Target, dynein axonemal light chain 1: MAKATTIKEALARWEEKTGQRPSEAKEIKLYAQIPPIEKMDASLSMLANCEKLSLSTNCIEKIANLNGLKNLRILSLGRNNIKNLNGLEAVGDTLEELWISYNFIEKLKGIHIMKKLKILYMSNNLVKDWAEFVKLAELPCLEDLVFVGNPLEEKHSAENNWIEEATKRVPKLKKLDGTPVIKGDEEEDN

Starting design, a 66-residue minibinder: DLDERLLKAGKKLLEKGDLSVVNSVFSVVARKAKDPEKVLKKLIKYFEKRKPEFAKYLKWEIKDVS

Here is the predicted structure of the unmutated complex.
Amino acid sequence: MAKATTIKEALARWEEKTGQRPSEAKEIKLYAQIPPIEKMDASLSMLANCEKLSLSTNCIEKIANLNGLKNLRILSLGRNNIKNLNGLEAVGDTLEELWISYNFIEKLKGIHIMKKLKILYMSNNLVKDWAEFVKLAELPCLEDLVFVGNPLEEKHSAENNWIEEATKRVPKLKKLDGTPVIKGDEEEDN
Amino acid sequence: DLDERLLKAGKKLLEKGDLSVVNSVFSVVARKAKDPEKVLKKLIKYFEKRKPEFAKYLKWEIKDVS
């Protein structure tokens, strides 16, 4: 396989398989293309009605060209080659769920732009510092976080304090790594 | 058929392997199965009582093909 599948080609395959027009569809699945997609190109801009888009299990390096997805609520980018969150600002006003597990993310710069994000699954990335993790507290709606498999989590799980230290820093969490966060003895000194 | 063979192979690999094998099994199923979501749901159901931690990881990861 010498050439990447383009977004245009993936959409053509999807349309043939489903009988739906991409510009009218609310849910579009472009995961695991053969050969893998490498670029989120401008063909994505036609997806104005899309509410759920999966691009997982490809070889995407950069998030891009989401400006046309004015209704996007759920974005799956798991198992790609993504190193940062640049490009997500285009859907920051609408996105409610982001699955971006199994990428190479080290820094959470720009995450605060996600005004409606409730669910963030980002297991098995490369976040190693509390200074990055605390940026998640800037998300006004975040409730459900999966973070297992990041170096930060692995270190503190080995010290038996991951849940305590994480929930102290992002106190609004209702679920962390699949476990409900219990706040019976919460101490709030505002 | 291919999906049944992938299901059988996935069960076998996950029974013997540690948690790191979950990612490999998922990737192969996502790329090769006719219906990856259906295969993964069967794997989740099979492991819920046998290896709950594996089922938990698969439940998170299945969203990538849902």

The target's site includes strands bearing Trp99, Tyr121 and Val146, and loops bearing Tyr31, Arg79, Tyr102 and Val148. The binder meets it mainly through helices 2 and 4. All structures and outcomes here are computed, and none comes from an assay.

Each candidate is compared with the reference, the best design so far. Substituted residues are the binder's, and the partners they touch are the target's.

Candidate 1 changes serine 27 to glutamate, alanine 30 to proline, glutamate 61 to leucine and aspartate 64 to methionine. The first two only graze the target, while Glu61 and Asp64 both form salt bridges with Arg79. How does it fare?

Result: Predicted affinity is far lower, with no reliable pose. Losing both salt bridges could be responsible, as could a proline disrupting helix 2.

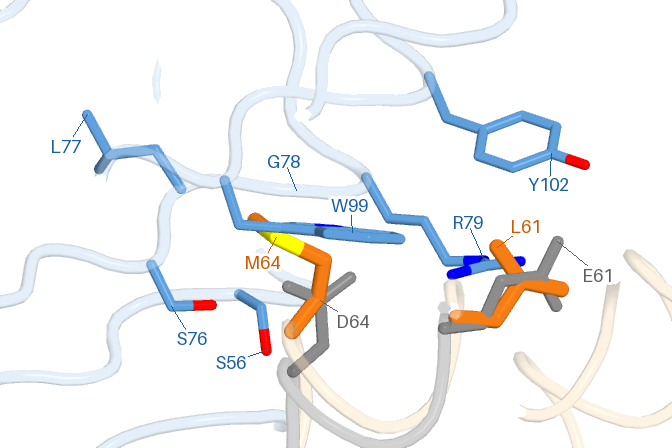
Aspartate 64 to methionine and glutamate 61 to leucine, overlaid on the reference pose, with old side chains gray, new ones orange and target residues, including Arg79 and Tyr102, blue. Throughout, dashed lines are the polar contacts of just the one model drawn; a bond that most other predictions lack is treated as absent in the text.

Candidate 2 changes phenylalanine 26, which rests against Arg79 from helix 2, to histidine. What happens?

Result: Predicted binding is much weaker, and no trustworthy complex emerges to show why.

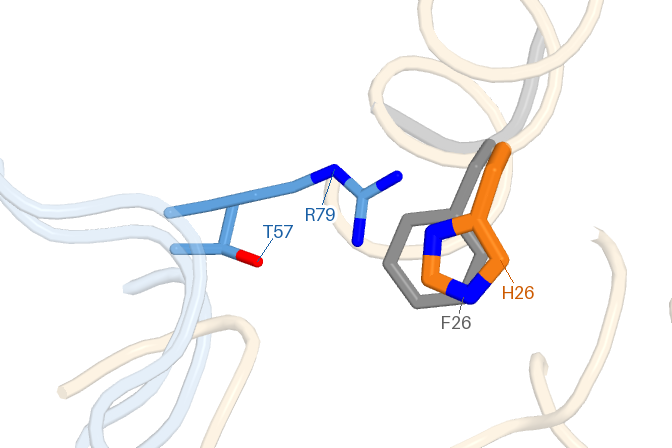
Phenylalanine 26 to histidine, overlaid on the reference pose beside target Thr57 and Arg79.

Candidate 3 changes lysine 63 to methionine, valine 65 to aspartate and serine 66 to alanine. Lys63 pairs with Glu97, Val65 touches Tyr31, and Ser66 makes a backbone hydrogen bond with Lys52. What is the effect?

Result: It is predicted to bind far worse, and its placement is uncertain. Removing a salt bridge and putting charge at a hydrophobic contact may both cost.

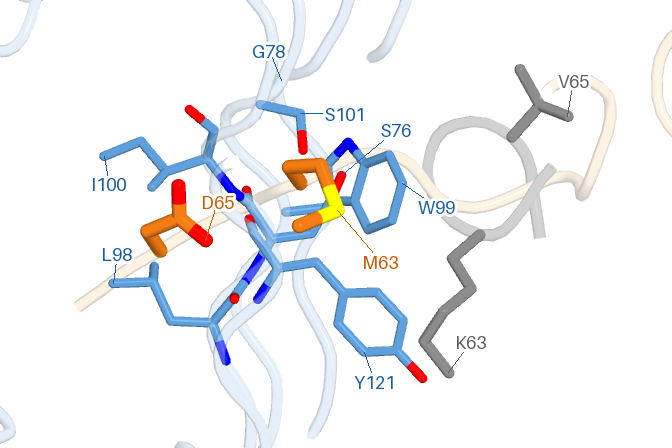
Lysine 63 to methionine and valine 65 to aspartate, overlaid on the reference pose near target Trp99 and Tyr121.

Candidate 4 changes glutamate 61 to threonine. In helix 4, Glu61 forms a salt bridge with Arg79 and a hydrogen bond with Tyr102. How does affinity respond?

Result: Predicted affinity increases, and this becomes the reference. Thr61 touches both partners without either bond, so the contacts do not explain the gain. A short, neutral side chain may simply fit more easily.

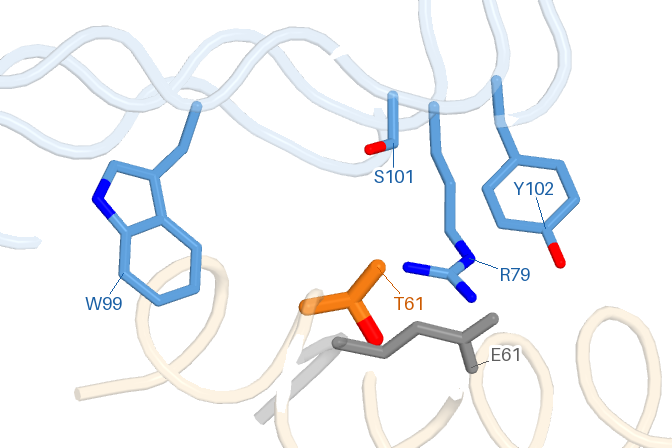
Glutamate 61 to threonine, with target Arg79 and Tyr102.

Candidate 5 changes phenylalanine 26, still against Arg79, to histidine, now alongside Thr61. What follows?

Result: The substitution is predicted to be strongly deleterious. His26 keeps the Arg79 contact, while binder Thr61 loses touch with Tyr102.

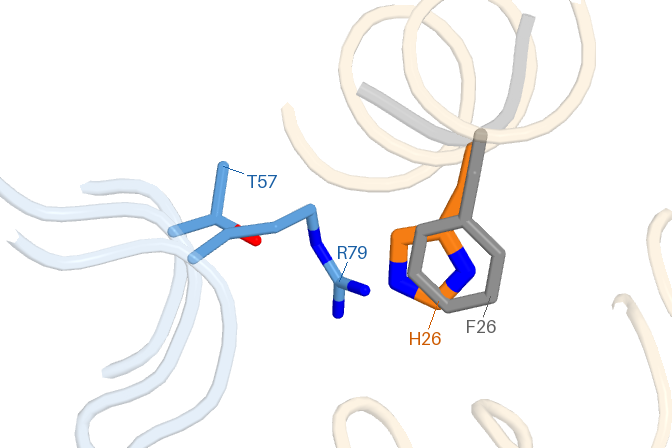
Phenylalanine 26 to histidine, with target Thr57 and Arg79.

Candidate 6 changes leucine 13 to valine, valine 21 to lysine, serine 24 to threonine and phenylalanine 26 to histidine. Only Phe26 has a steady partner, Arg79. How does it compare?

Result: Predicted affinity is higher, and all four substitutions carry forward. The contacts change just as in candidate 5, so they explain neither outcome. The three additional substitutions make no steady target contact and may act through the binder's own fold.

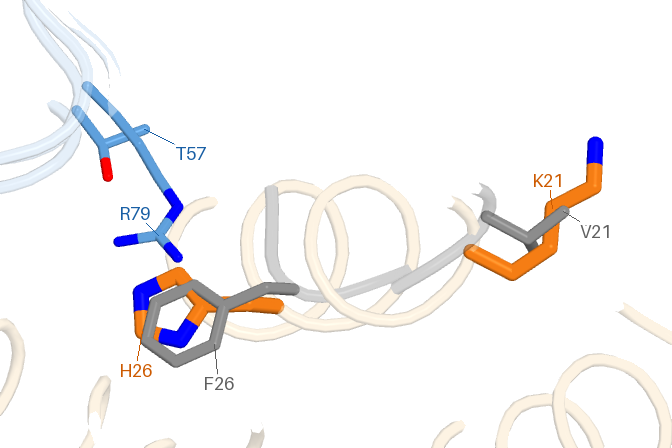
Phenylalanine 26 to histidine and valine 21 to lysine, with target Thr57 and Arg79.

Candidate 7 changes serine 27 to threonine, lysine 32 to leucine and tryptophan 60 to phenylalanine. Ser27 grazes Arg79, Lys32 has no steady partner, and Trp60, in helix 4, covers Tyr121, Val146, Val148 and Asp177. What happens?

Result: It is predicted to bind better and becomes the reference. Phe60 keeps those partners and adds Gly178. Binder Thr61 regains Tyr102 and hydrogen-bonds to Arg79, while binder Lys56 bonds to Thr179. The smaller ring may let helix 4 settle better, though its contribution is not isolated.

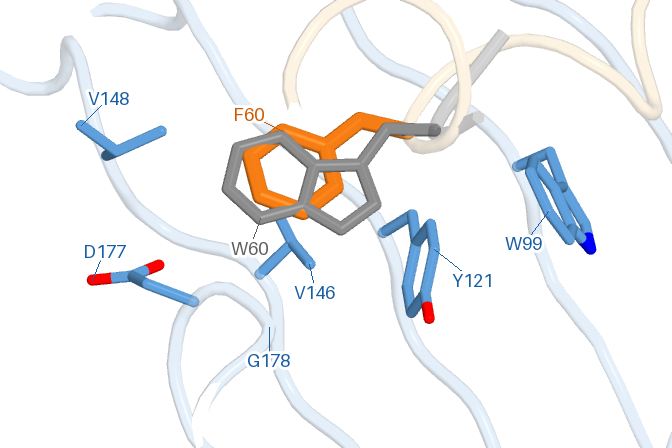
Tryptophan 60 to phenylalanine, with target Tyr121, Val146, Val148, Asp177 and Gly178.

Candidate 8 changes proline 36 to arginine, lysine 56 to methionine and tyrosine 57 to glutamate. Pro36 touches Tyr31, Lys56 hydrogen-bonds to Thr179 and the Asp177 backbone, and Tyr57 lies against Val148. What is the outcome?

Result: Predicted affinity decreases sharply. Glu57 bonds to Tyr102 and Asn124 but leaves Val148, Met56 loses the lysine's bonds, and Arg36 sits near target Lys17. Lost contacts and charge repulsion probably outweigh the new bonds.

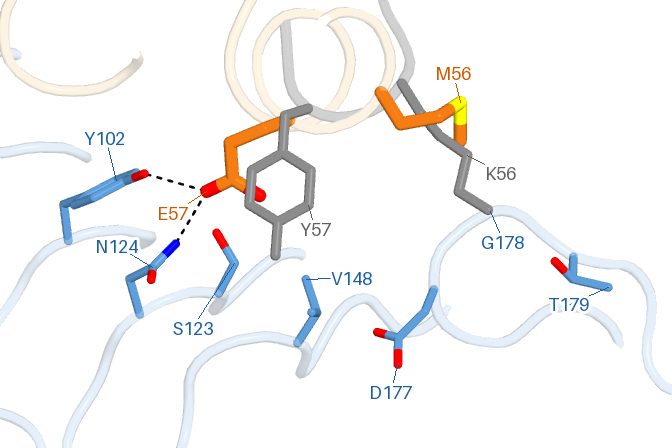
Tyrosine 57 to glutamate and lysine 56 to methionine, with target Tyr102, Asn124, Val148 and Thr179.

Candidate 9 changes lysine 34 to glutamate, phenylalanine 60 to isoleucine, lysine 63 to leucine and serine 66 to glutamate. Phe60 covers the patch around Tyr121, Lys63 pairs with Glu97, and the others make only glancing contact. How does it fare?

Result: Predicted binding is far weaker. Ile60 reaches only Val146 and Val148, Leu63 cannot form the salt bridge, and binder Thr61 loses Arg79. Any of these could contribute.

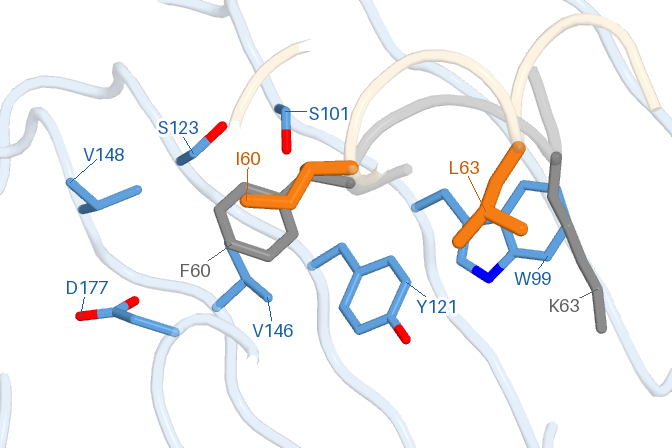
Phenylalanine 60 to isoleucine and lysine 63 to leucine, with target Trp99, Tyr121, Val146 and Val148.

Candidate 10 changes threonine 27 to asparagine, phenylalanine 60 to leucine and valine 65 to methionine. Thr27 brushes Thr57 and Arg79, Phe60 covers its patch, and Val65 meets Tyr31. What follows?

Result: The set is predicted to be strongly deleterious and yields no dependable pose. Leucine may be a poor stand-in for a flat ring.

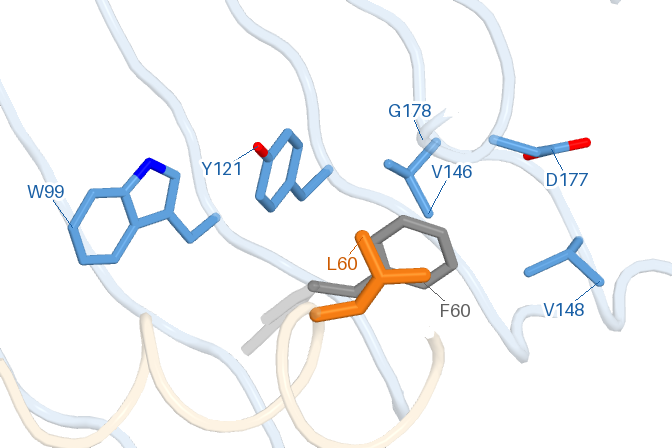
Phenylalanine 60 to leucine, with target Tyr121, Val146 and Val148.

Candidate 11 changes tyrosine 57 to tryptophan, phenylalanine 60 to methionine and lysine 63 to phenylalanine. Tyr57 and Phe60 share Val148, and Lys63 contacts Glu97 and Trp99. How does affinity respond?

Result: Predicted affinity is much lower, and the docking is uncertain. Rearranging bulk along helix 4 may spoil its fit.

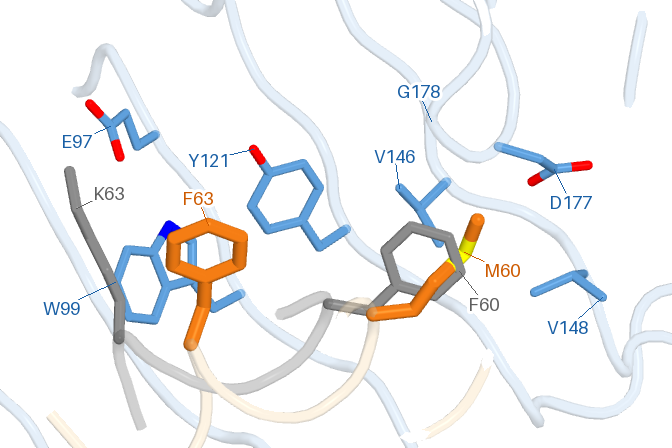
Phenylalanine 60 to methionine and lysine 63 to phenylalanine, with target Glu97, Trp99 and Tyr121.

Candidate 12 changes lysine 59 to valine, phenylalanine 60 to isoleucine and serine 66 to phenylalanine. Lys59 skims Trp99 and Tyr121, Phe60 covers its patch, and Ser66 skims Lys29 and Lys52. What is the effect?

Result: It is predicted to bind much worse. Phe66 gains Tyr31, but Ile60 keeps only Val146 and Asp177, and binder Thr61 loses both partners. This suggests that helix 4 shifts.

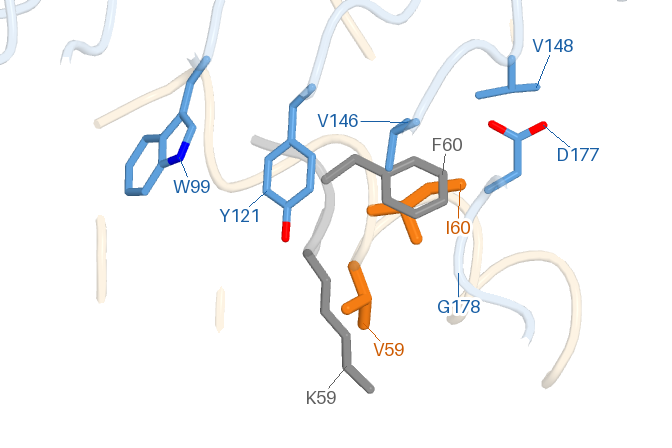
Phenylalanine 60 to isoleucine and lysine 59 to valine, with target Tyr121, Val146 and Asp177.

Candidate 13 changes histidine 26 to phenylalanine, tyrosine 57 to threonine, phenylalanine 60 to tryptophan and threonine 61 to glutamate. His26 and Thr61 hydrogen-bond to Arg79, while Tyr57 and Phe60 touch Val148. How does it compare?

Result: Predicted affinity decreases greatly. Trp60 keeps the ring's contacts and Glu61 restores its salt bridge, but Phe26 only grazes Arg79 and Thr57 of the binder has no steady partner. Those losses may dominate.

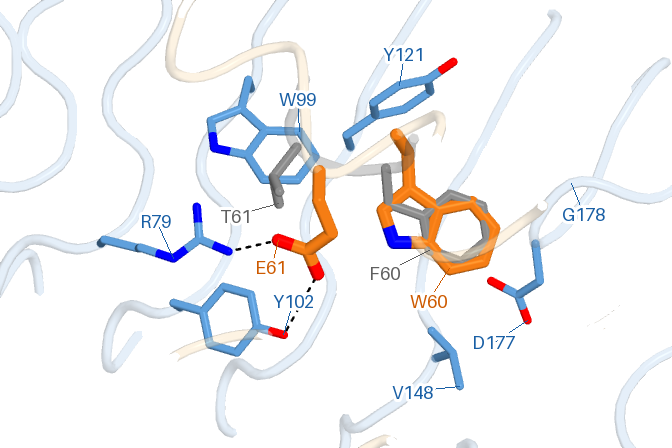
Phenylalanine 60 to tryptophan and threonine 61 to glutamate, with target Arg79, Tyr102 and Tyr121.

Candidate 14 changes glutamate 37 to methionine, lysine 63 to isoleucine, aspartate 64 to tyrosine and serine 66 to asparagine. The first three pair with Lys29, Glu97 and Arg79 respectively, and Ser66 makes little contact. What happens?

Result: Predicted binding is far weaker, with no credible pose. Removing three salt bridges together is a plausible cause.

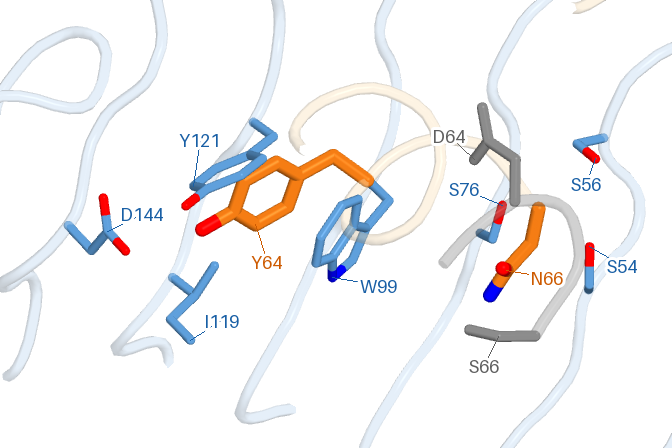
Aspartate 64 to tyrosine and serine 66 to asparagine, overlaid on the reference pose near target Ser54, Ser56 and Ser76.

Candidate 15 changes alanine 30 to valine, valine 39 to isoleucine, phenylalanine 60 to arginine and threonine 61 to glutamate. Ala30 grazes the Tyr31 loop, Val39 has no steady partner, Phe60 covers its patch, and Thr61 contacts Arg79 and Tyr102. What is the outcome?

Result: Predicted affinity is far lower. Val30 gains packing and Glu61 pairs with Arg79, but Arg60 keeps only Tyr121 and Val146, and binder Lys63 loses Glu97. A charge probably suits this largely hydrophobic patch poorly.

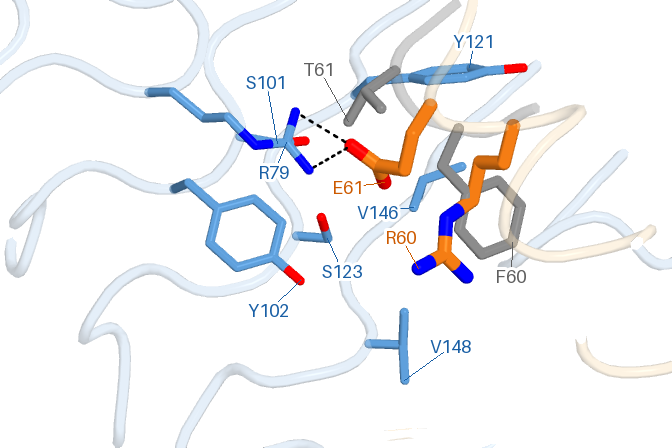
Phenylalanine 60 to arginine and threonine 61 to glutamate, with target Arg79, Tyr121 and Val146.

The best design is candidate 7, which retains the substitutions of candidates 4 and 6. It has a confidently modelled interface and is predicted to bind far better than the start.

Final design: DLDERLLKAGKKVLEKGDLSKVNTVHTVVARLAKDPEKVLKKLIKYFEKRKPEFAKYLKFTIKDVS

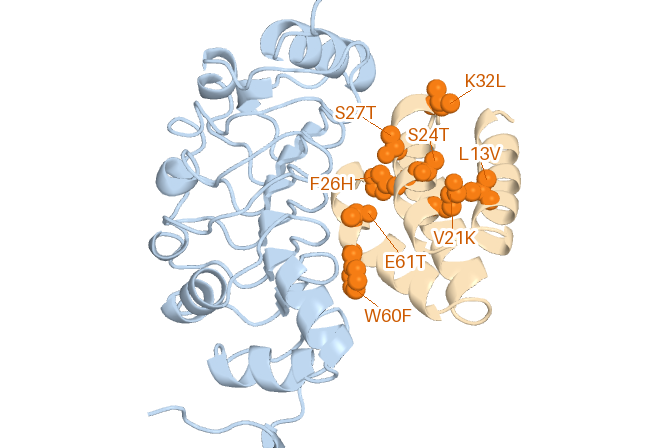
The final complex, with the target pale blue, the binder pale orange and side chains that differ from the start as orange spheres.

The predictions favor an interface carried by helix 4, with phenylalanine at 60 over target Tyr121, Val146 and Val148, and a small polar threonine at 61 beside Arg79 and Tyr102. They also favor keeping binder Lys56 by Thr179, Tyr57 on Val148, Lys63 paired with Glu97, Val65 on Tyr31, and Asp64 bonded to Arg79 and nearby serines. From the other helices, binder Asn23 and His26 engage Arg79 and Glu37 pairs with Lys29, although His26 is favored only with its accompanying substitutions.

They disfavor aliphatic or charged residues at 60, hydrophobic replacements at 63 and 64, and a positive charge near target Lys17. These cautions rest on combined substitutions, so each is tentative.